The starting design is a 91-residue helical minibinder that lays its third and fourth helices, and the loop before the third, against an SMI1/KNR4 family protein from Paenibacillus.

Target: MRYNGIREIIGREPSKYQFEQISEAAVEKEIIDGIPQDFVDFLKEIGQGTLDDEFFQFFGCLVQADEFYDEFIREEDHEELKDVLLFGRKCTGDAAGFWTTEDWSIVEVWHDDDLALHPVEEATFEEYINQLFAPKGEQ

Starting design: MNKEEYKKKAEELFEKIEKVDFGNLDEIRDLMKEMMVVFLGFSDENVEYYLDKKFKYFRKVGSDKREKMVEKRFNFLVELFLDRFKKALSQ

Structure prediction before any mutation:
């Protein structure tokens, strides 16, 4: 399985990594043209939940960014948010998702930067989430 | 840490928060890290990665935009810290 390492991390510290599995029927509903396979594999193998005491939350689905930030979009034009499908959020108010018109590349939406899109250095969903699960220290 | 240690450390942090200079990026980063790691319980690795990315961007933008973004982010974390502190004391 793709995420065996992440499954071990979750099992080791269940108080910090609170995940639940998603039914196969629910996962199938999320499969659309262009969706990255490593994200689909995450839904199947890991599911949804929170990590690091709610530092980051995985939705278990894709959420339209302009709907997620609806209360913050007043009279400003944020047309680019319509092209972003979010897979999660940080407790800090920022969110992460796929920029569907830019090859489904990973992008963050920064609330403190007026909902601007901030592409990330990680090329794939798997690379992006590995840094979230990467507290490597023994303690 | 026990409840007395927690309360003492939180009060010391409140004093620093009240005196904060939003133009002092090093001080702000240290306070954000203390709030996030010590009081909100987030891992050092996740917090360092987050803060490194944010502050790399803050240092690139003009000073007016920088200070507004930093203040907005800092105040958001203060609200989370205050909420967590109030809940901890009510236990």
């Amino acid at each position: 399985m793709r995420y065996n390492g992440i499954r071990e991390i979750i099992g080791r510290e269940p108080s910090k990594y609170q995940f639940e599995q998603i039914s196969e029927a629910a996962v199938e509903k999320e499969i659309i043209d262009g969706i990255p396979q490593d994200f689909v594999d995450f839904l199947k193998e890991i599911g949804q939940g929170t990590l690091d005491d709610e530092f980051f939350q995985f939705f278990g689905c894709l959420v339209q960014a302009d709907e997620f930030y609806d209360e913050f979009i007043r009279e400003e034009d944020h047309e680019e948010l319509k092209d972003v499908l979010l897979f999660g959020r940080k407790c800090t108010g920022d969110a992460a998702g796929f920029w569907t018109t830019e090859d489904w590349s990973i992008v963050e939406v920064w609330h403190d930067d007026d909902l601007a899109l901030h592409p990330v250095e990680e090329a794939t969903f798997e690379e992006y989430i590995n840094q979230l699960f990467a507290p490597k220290g023994e303690q | 840490m026990n409840k007395e240690e927690y309360k003492k450390k939180a009060e010391e942090l409140f004093e620093k928060i009240e005196k904060v200079d939003f133009g002092n990026l090093d001080e702000i980063r240290d306070l954000m890290k203390e709030m996030m790691v010590v009081f909100l319980g987030f891992s050092d690795e996740n917090v360092e990665y987050y803060l490194d990315k944010k502050f790399k961007y803050f240092r690139k933008v003009g000073s007016d935009k920088r200070e507004k973004m930093v203040e907005k982010r800092f105040n958001f974390l203060v609200e989370l810290f205050l909420d967590r502190f109030k809940k901890a004391l009510s236990q």

The binder's loop meets the target's D52, D53 and F55, while its helices cover T92, W110 and an acidic patch that includes D94, D112 and D113. Every structure and binding outcome here is computed, with no experimental measurement behind it. Each trial edits the parent, the best binder so far.

## Trial 1: F42Y + Y57R

Loop residue F42 rests on the target's D52, D53, F55 and C91. Y57, in helix 3, lies against the target's W110 and H118 and hydrogen-bonds to D113. Is this pair neutral for binding?

Result: No, it is predicted to be very detrimental. R57 forms a salt bridge with D113, but Y42 leaves D52 and the binder's K53 leaves W110. The new charge pair may not repay the disturbed packing.

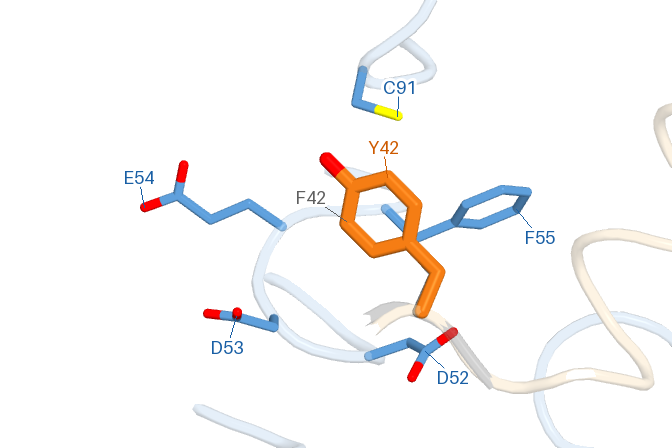
F42Y beside the target's D52, D53, F55 and C91, with the old side chain gray, the new orange and the target blue. Throughout, dashed lines are the polar contacts of just the one model drawn; the text follows the consensus of the predictions, so the two can differ.

## Trial 2: F42I + R84K

F42 changes again, along with R84, which pairs with the target's D53 from helix 4. Does binding improve, suffer or hold?

Result: It likely improves, and this becomes the parent. I42 touches only the target's F55, K84 keeps the salt bridge, and the binder's Y50 and F76 reach the target's D94 and H111, respectively. A smaller side chain at 42 may let the helices settle, though neither edit is tested alone.

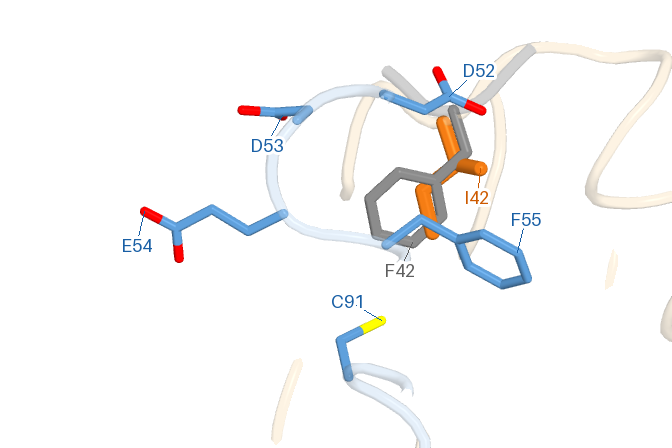
F42I near the target's D52, D53, F55 and C91.

## Trial 3: I42V + E45A + K56Q + F76K

I42 touches the target's F55, E45 grazes its K136, and K56 has no lasting partner. F76, in helix 4, covers the target's T92, G93 and H111. Which binds more strongly, variant or parent?

Result: Neither, by prediction, so the parent stays. V42 still reaches F55, while K76 keeps only T92. Small gains elsewhere, such as the binder's M36 meeting F55, may offset the missing ring.

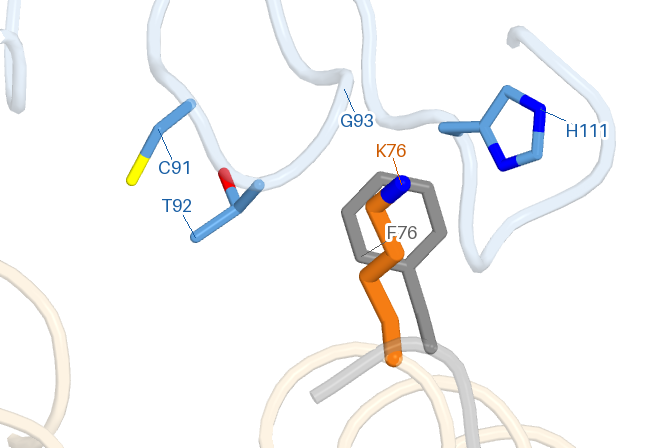
F76K beside the target's T92, G93 and H111.

## Trial 4: R73Q + F76Y

R73, in helix 4, forms salt bridges with the target's D94 and D112 and hydrogen-bonds to the T92 backbone. F76 sits one turn along. Is changing both neutral?

Result: No, it is predicted to be beneficial, and both edits carry forward. Q73 gives up the salt bridges, keeps the backbone bond and adds a hydrogen bond to the target's H111. Y76 packs as phenylalanine did. The binder's K54 already pairs with both aspartates, so a second positive charge may be dispensable.

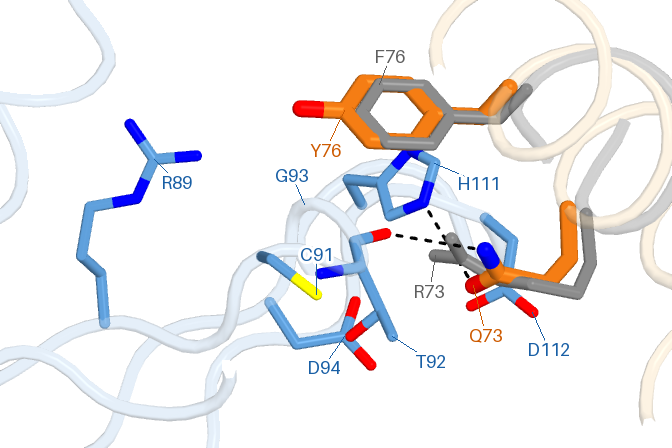
R73Q + F76Y among the target's T92, D94, H111 and D112.

## Trial 5: F58N + M69K

F58, in helix 3, brushes the target's D112. M69, in helix 4, lies across its W110, D112 and D113. Is binding strengthened, weakened or maintained?

Result: It is likely much weakened. K69 pairs with D113, but the binder's K65 loses that same partner, and position 69 leaves W110 and D112. N58 has no stable contact. The lysine seems merely to displace an existing salt bridge at the cost of packing.

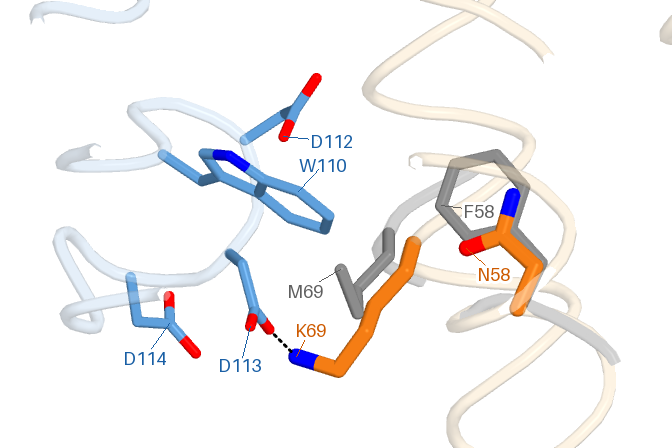
M69K + F58N near the target's W110, D112 and D113.

## Trial 6: K54L + Y57V + Y76N + K84P

K54, in helix 3, pairs with the target's D94 and D112 and leans on W110. Y57 covers the target's W110 and H118, Y76 its T92, G93 and H111, and K84 pairs with its D53. How does the variant rank against the parent?

Result: The parent is predicted to bind far more strongly. The variant cannot be placed reliably, so its contacts are unknown. Removing two charges and two rings while putting proline in a helix offers several possible causes.

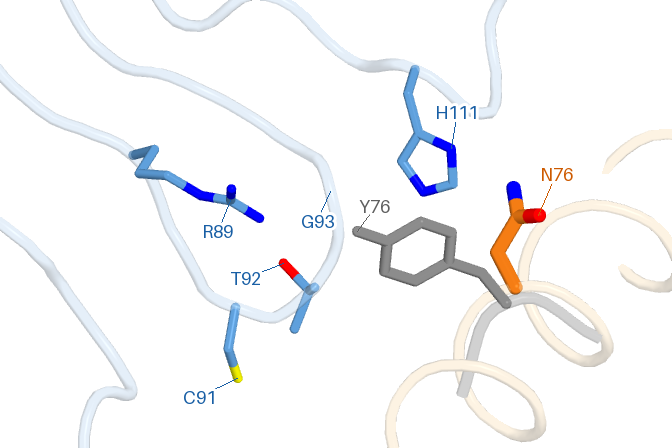
Y76N, laid onto the parent's pose, near the target's T92, G93 and H111.

## Trial 7: N2S + L80Y

N2 makes no target contact, and L80, in helix 4, just reaches the target's C91. Are these edits neutral?

Result: Yes, by prediction, and the parent stays. Y80 rests on C91 and hydrogen-bonds to the target's E54, which the binder's K84 also engages. Losses elsewhere, including the binder's M69 leaving W110, may cancel the gain.

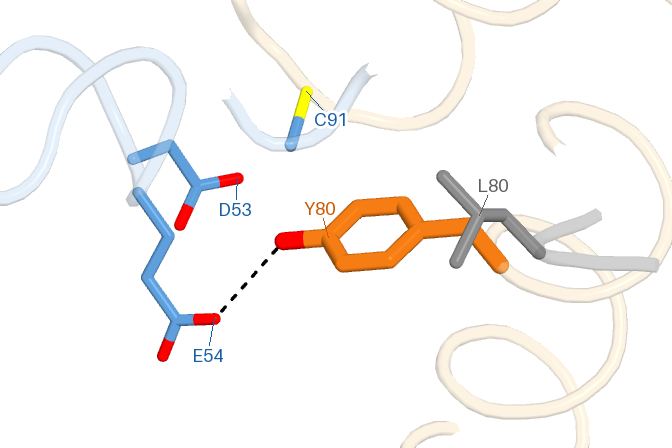
L80Y beside the target's D53, E54 and C91.

## Trial 8: S43T + K54E + Q73Y + L80A

Loop residue S43 holds the target's D52 through backbone and side-chain hydrogen bonds. K54 pairs with the target's D94 and D112, Q73 bonds to its T92 and H111, and L80 skims its C91. Will binding rise, fall or hold?

Result: It likely falls sharply, and no trustworthy pose emerges. Glutamate at binder position 54 would face two aspartates, making repulsion a reasonable suspect among the four edits.

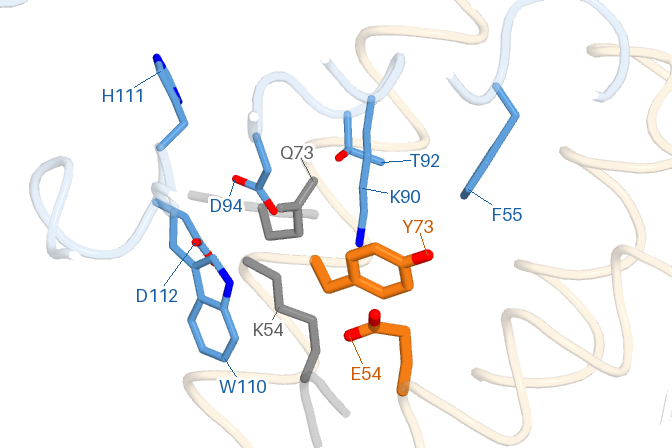
Q73Y + K54E near the target's T92, D94, W110 and D112.

## Trial 9: L40W + Y49A + K54Y + Q73R

L40, in helix 2, grazes the target's D53. Y49, in helix 3, bonds to the target's E122 and rests on Q131. K54 and Q73 both contact its D112. Which is the stronger binder?

Result: The parent, by a wide predicted margin. W40 reaches the target's C91, but A49 loses both partners. Y54 hydrogen-bonds to D112, while R73 takes over the salt bridges to D94 and D112. Supplying the charge from helix 4 apparently cannot make up for the combined losses.

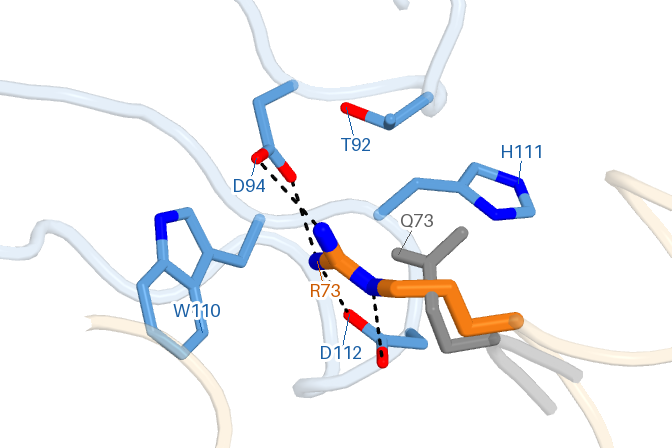
Q73R beside the target's T92, D94, H111 and D112.

## Trial 10: F22L + E45K + Y50F + L77I

F22 has no target partner, and E45, in helix 3, skims the target's K136. Y50 packs against the target's T92, which L77 only brushes. Is this set neutral?

Result: No, it is predicted to help, and all four edits carry forward. F50 keeps T92, K45 lies near the target's G137 and E138, and L22 and I77 make no regular contact. The binder's Y76 gains a hydrogen bond to the target's R89. Shedding an unpaired hydroxyl at 50 or adding positive charge toward an acidic target could contribute, but the contacts single out no edit.

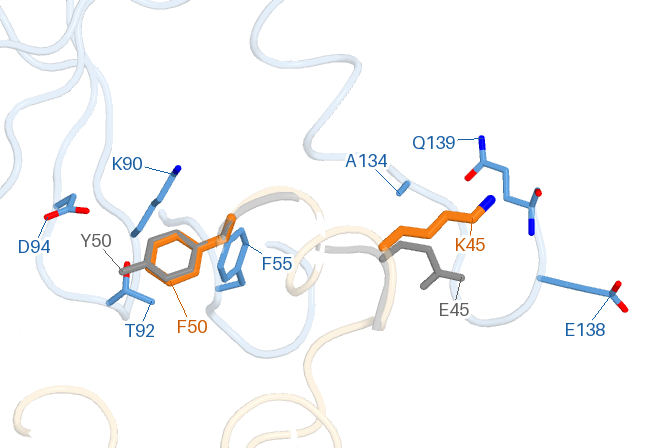
E45K + Y50F with the target's F55, T92, D94 and E138.

## Trial 11: L31V + M36L

Both sit in helix 2, where L31 has no target contact and M36 lightly touches the target's F55 and T92. Is binding improved, impaired or maintained?

Result: It is likely maintained, and the parent stays. V31 remains uninvolved and L36 just reaches T92, suggesting that neither position bears much load.

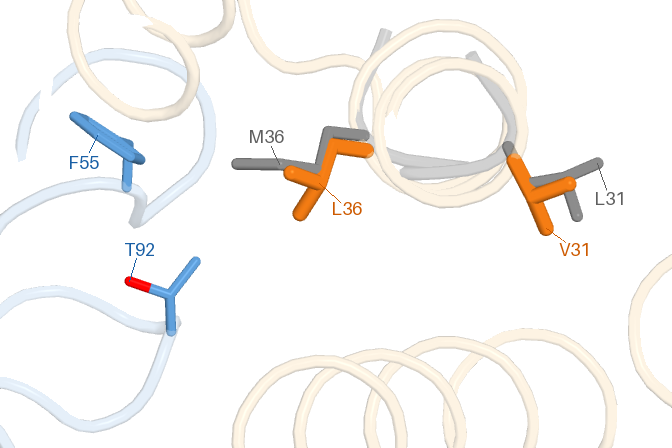
M36L + L31V with the target's F55 and T92.

## Trial 12: M36L + F81L

The edit beside the target's F55 and T92 now accompanies one at F81, a helix 4 residue with no target partner. Does variant or parent bind better?

Result: They look equivalent in the prediction, so neither edit is kept. L36 again grazes T92 and L81 makes no contact, leaving the interface essentially unchanged.

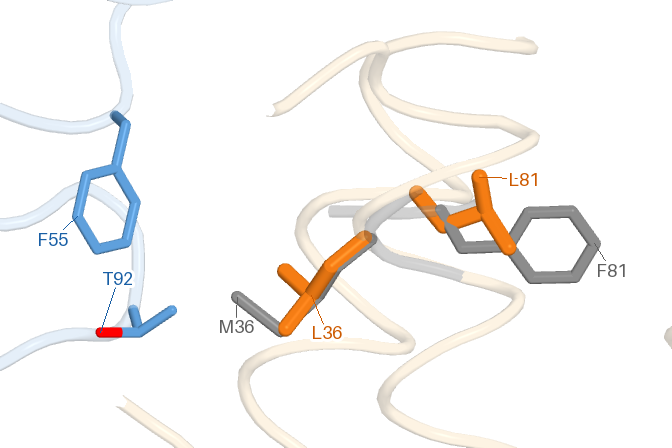
M36L + F81L with the target's F55 and T92.

## Trial 13: K54I + K72R + Q73M + L80T

K54 bridges the target's D94 and D112, and K72, in helix 4, pairs with its D114. Q73 bonds to the target's T92 backbone, and L80 rests on its C91. Is the combination neutral?

Result: No, the predicted harm is large. R72 and T80 gain hydrogen bonds to the target's backbone, but M73 loses one, and I54 keeps only the W110 contact. Every trial replacing K54 has fared badly, which points to its salt bridges, although other edits always came along.

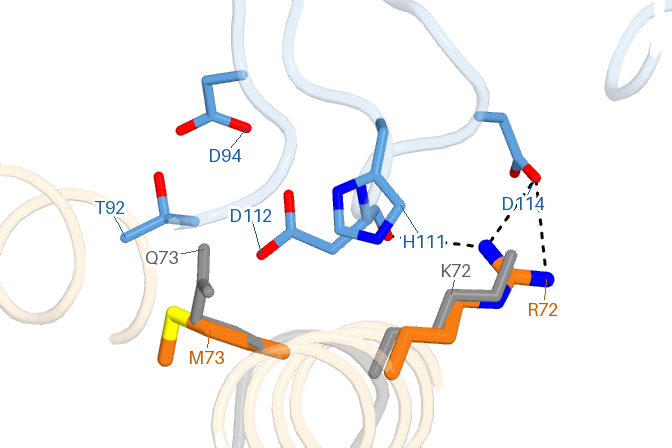
K72R + Q73M near the target's T92, D112 and D114.

## Trial 14: D30E + L80Y

D30, in helix 2, has no target partner, and L80 sits against the target's C91. Does binding gain, lose or hold?

Result: It likely holds, and the parent stays. E30 makes no contact, while the binder's Y80 and K84 again engage the target's E54. Such bonds at the rim may be worth little more than the bonds to water they replace.

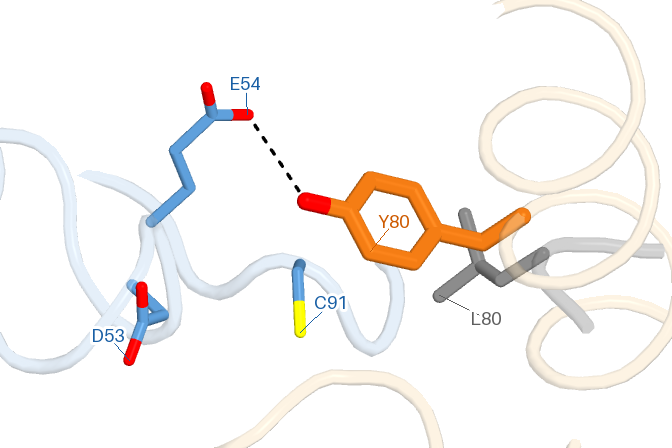
L80Y next to the target's D53, E54 and C91.

## Trial 15: N75D + L80Y

The same edit over the target's C91 joins one at N75, a helix 4 residue without target contacts. Which design ranks higher?

Result: Neither is predicted to lead, so the parent remains. The bonds to the target's E54 return, and the binder's Y76 reaches C91. D75 finds no partner, which probably explains why its charge is tolerated.

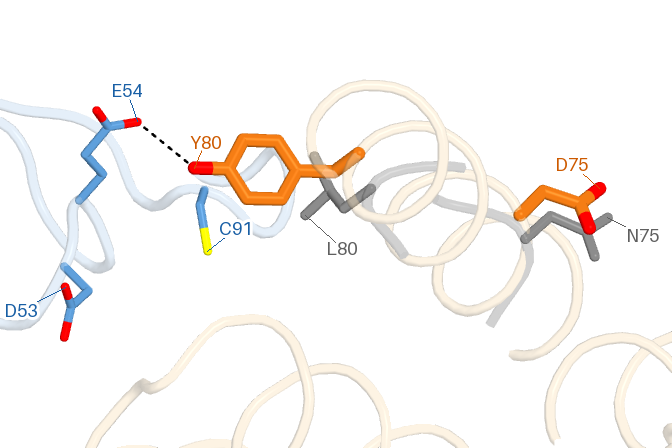
L80Y + N75D with the target's D53, E54 and C91.

## Trial 16: L40K + S43H

L40 brushes the target's D53, and S43 makes two hydrogen bonds to its D52. Is this pair neutral?

Result: No, it is predicted to be strongly detrimental. Neither new residue holds the target, and the binder's N46 loses its bond to the target's L132 backbone. Histidine may be too bulky for serine's close approach, though burying lysine at 40 could also unsettle this corner.

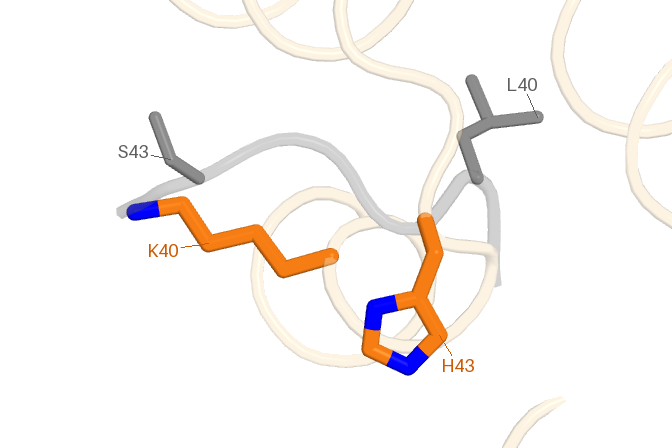
S43H + L40K, with the parent laid onto the new pose and no target residue near enough to draw.

## Trial 17: M36L + L80Y

M36 skims the target's F55 and T92, and L80 contacts its C91. Together, do these edits strengthen, weaken or preserve binding?

Result: They likely preserve it, and the parent stays. The binder's L36 and I77 pack against T92, and Y80 bonds to the target's E54. Once more, added peripheral contacts seem to count for little.

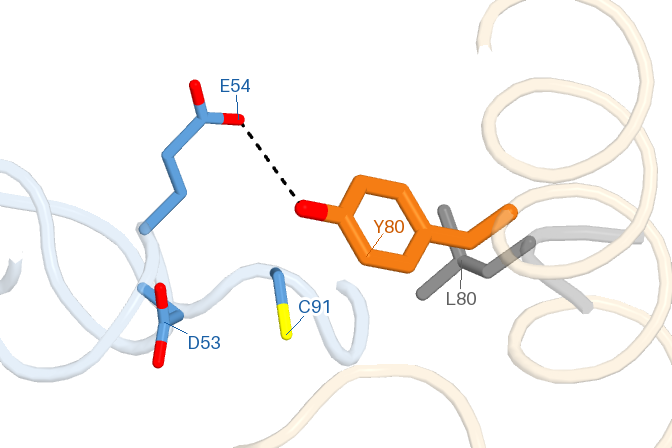
L80Y alongside the target's D53, E54 and C91.

## Trial 18: I28T + F58Y

I28, in helix 2, makes no target contact, and F58 just reaches the target's D112. Which binds more tightly, variant or parent?

Result: They appear equivalent by prediction, so the parent stands. T28 stays uninvolved, and Y58 hydrogen-bonds to D112, which may already be well served by the binder's K54.

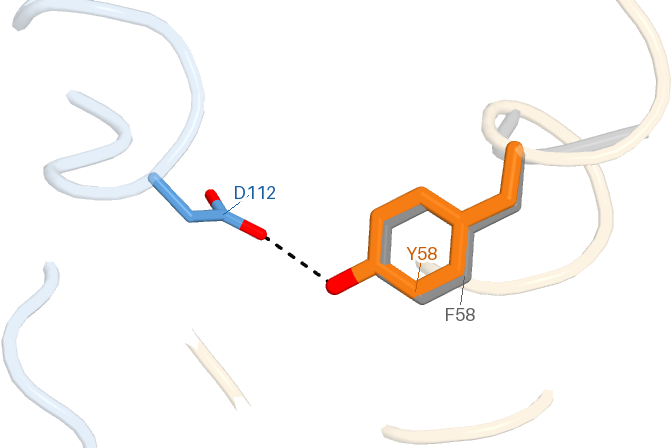
F58Y beside the target's D112.

## What this target wants

The best design comes from trial 10 and carries F22L + F42I + E45K + Y50F + R73Q + F76Y + L77I + R84K. It is predicted to bind far better than the start, with a confidently modelled interface.

Final design: MNKEEYKKKAEELFEKIEKVDLGNLDEIRDLMKEMMVVFLGISDKNVEYFLDKKFKYFRKVGSDKREKMVEKQFNYIVELFLDKFKKALSQ

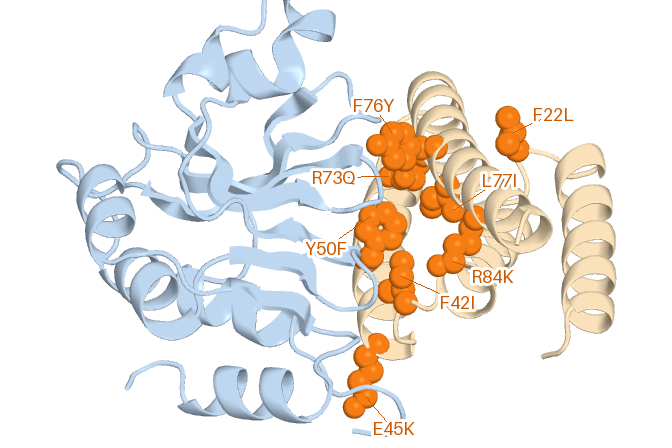
The final complex, with the target pale blue, the binder pale orange and the changed side chains as orange spheres.

The predictions favor binder lysines facing the target's acids: K54 at D94 and D112, K53 at E108, K65 at D113 and K72 at D114. They also favor broad packing on the target's W110 from the binder's Y57 and M69. Around the target's T92, the preferred set is aromatic F50 and Y76 with a neutral hydrogen-bonding Q73. In the loop, a modest hydrophobic residue at 42 suits the target's F55, and small, polar S43 holds D52 with help from the binder's N46. The binder's Y49 adds a ring and hydroxyl at the target's Q131 and E122.

Since edits always came in groups, these assignments are inferences. The predictions argue against removing the charge at binder position 54, enlarging 43, stripping the rings from 49 or 57, and trading packing at 57 or 69 for a salt bridge. Extra hydrogen bonds from 58 or 80 bring no predicted gain.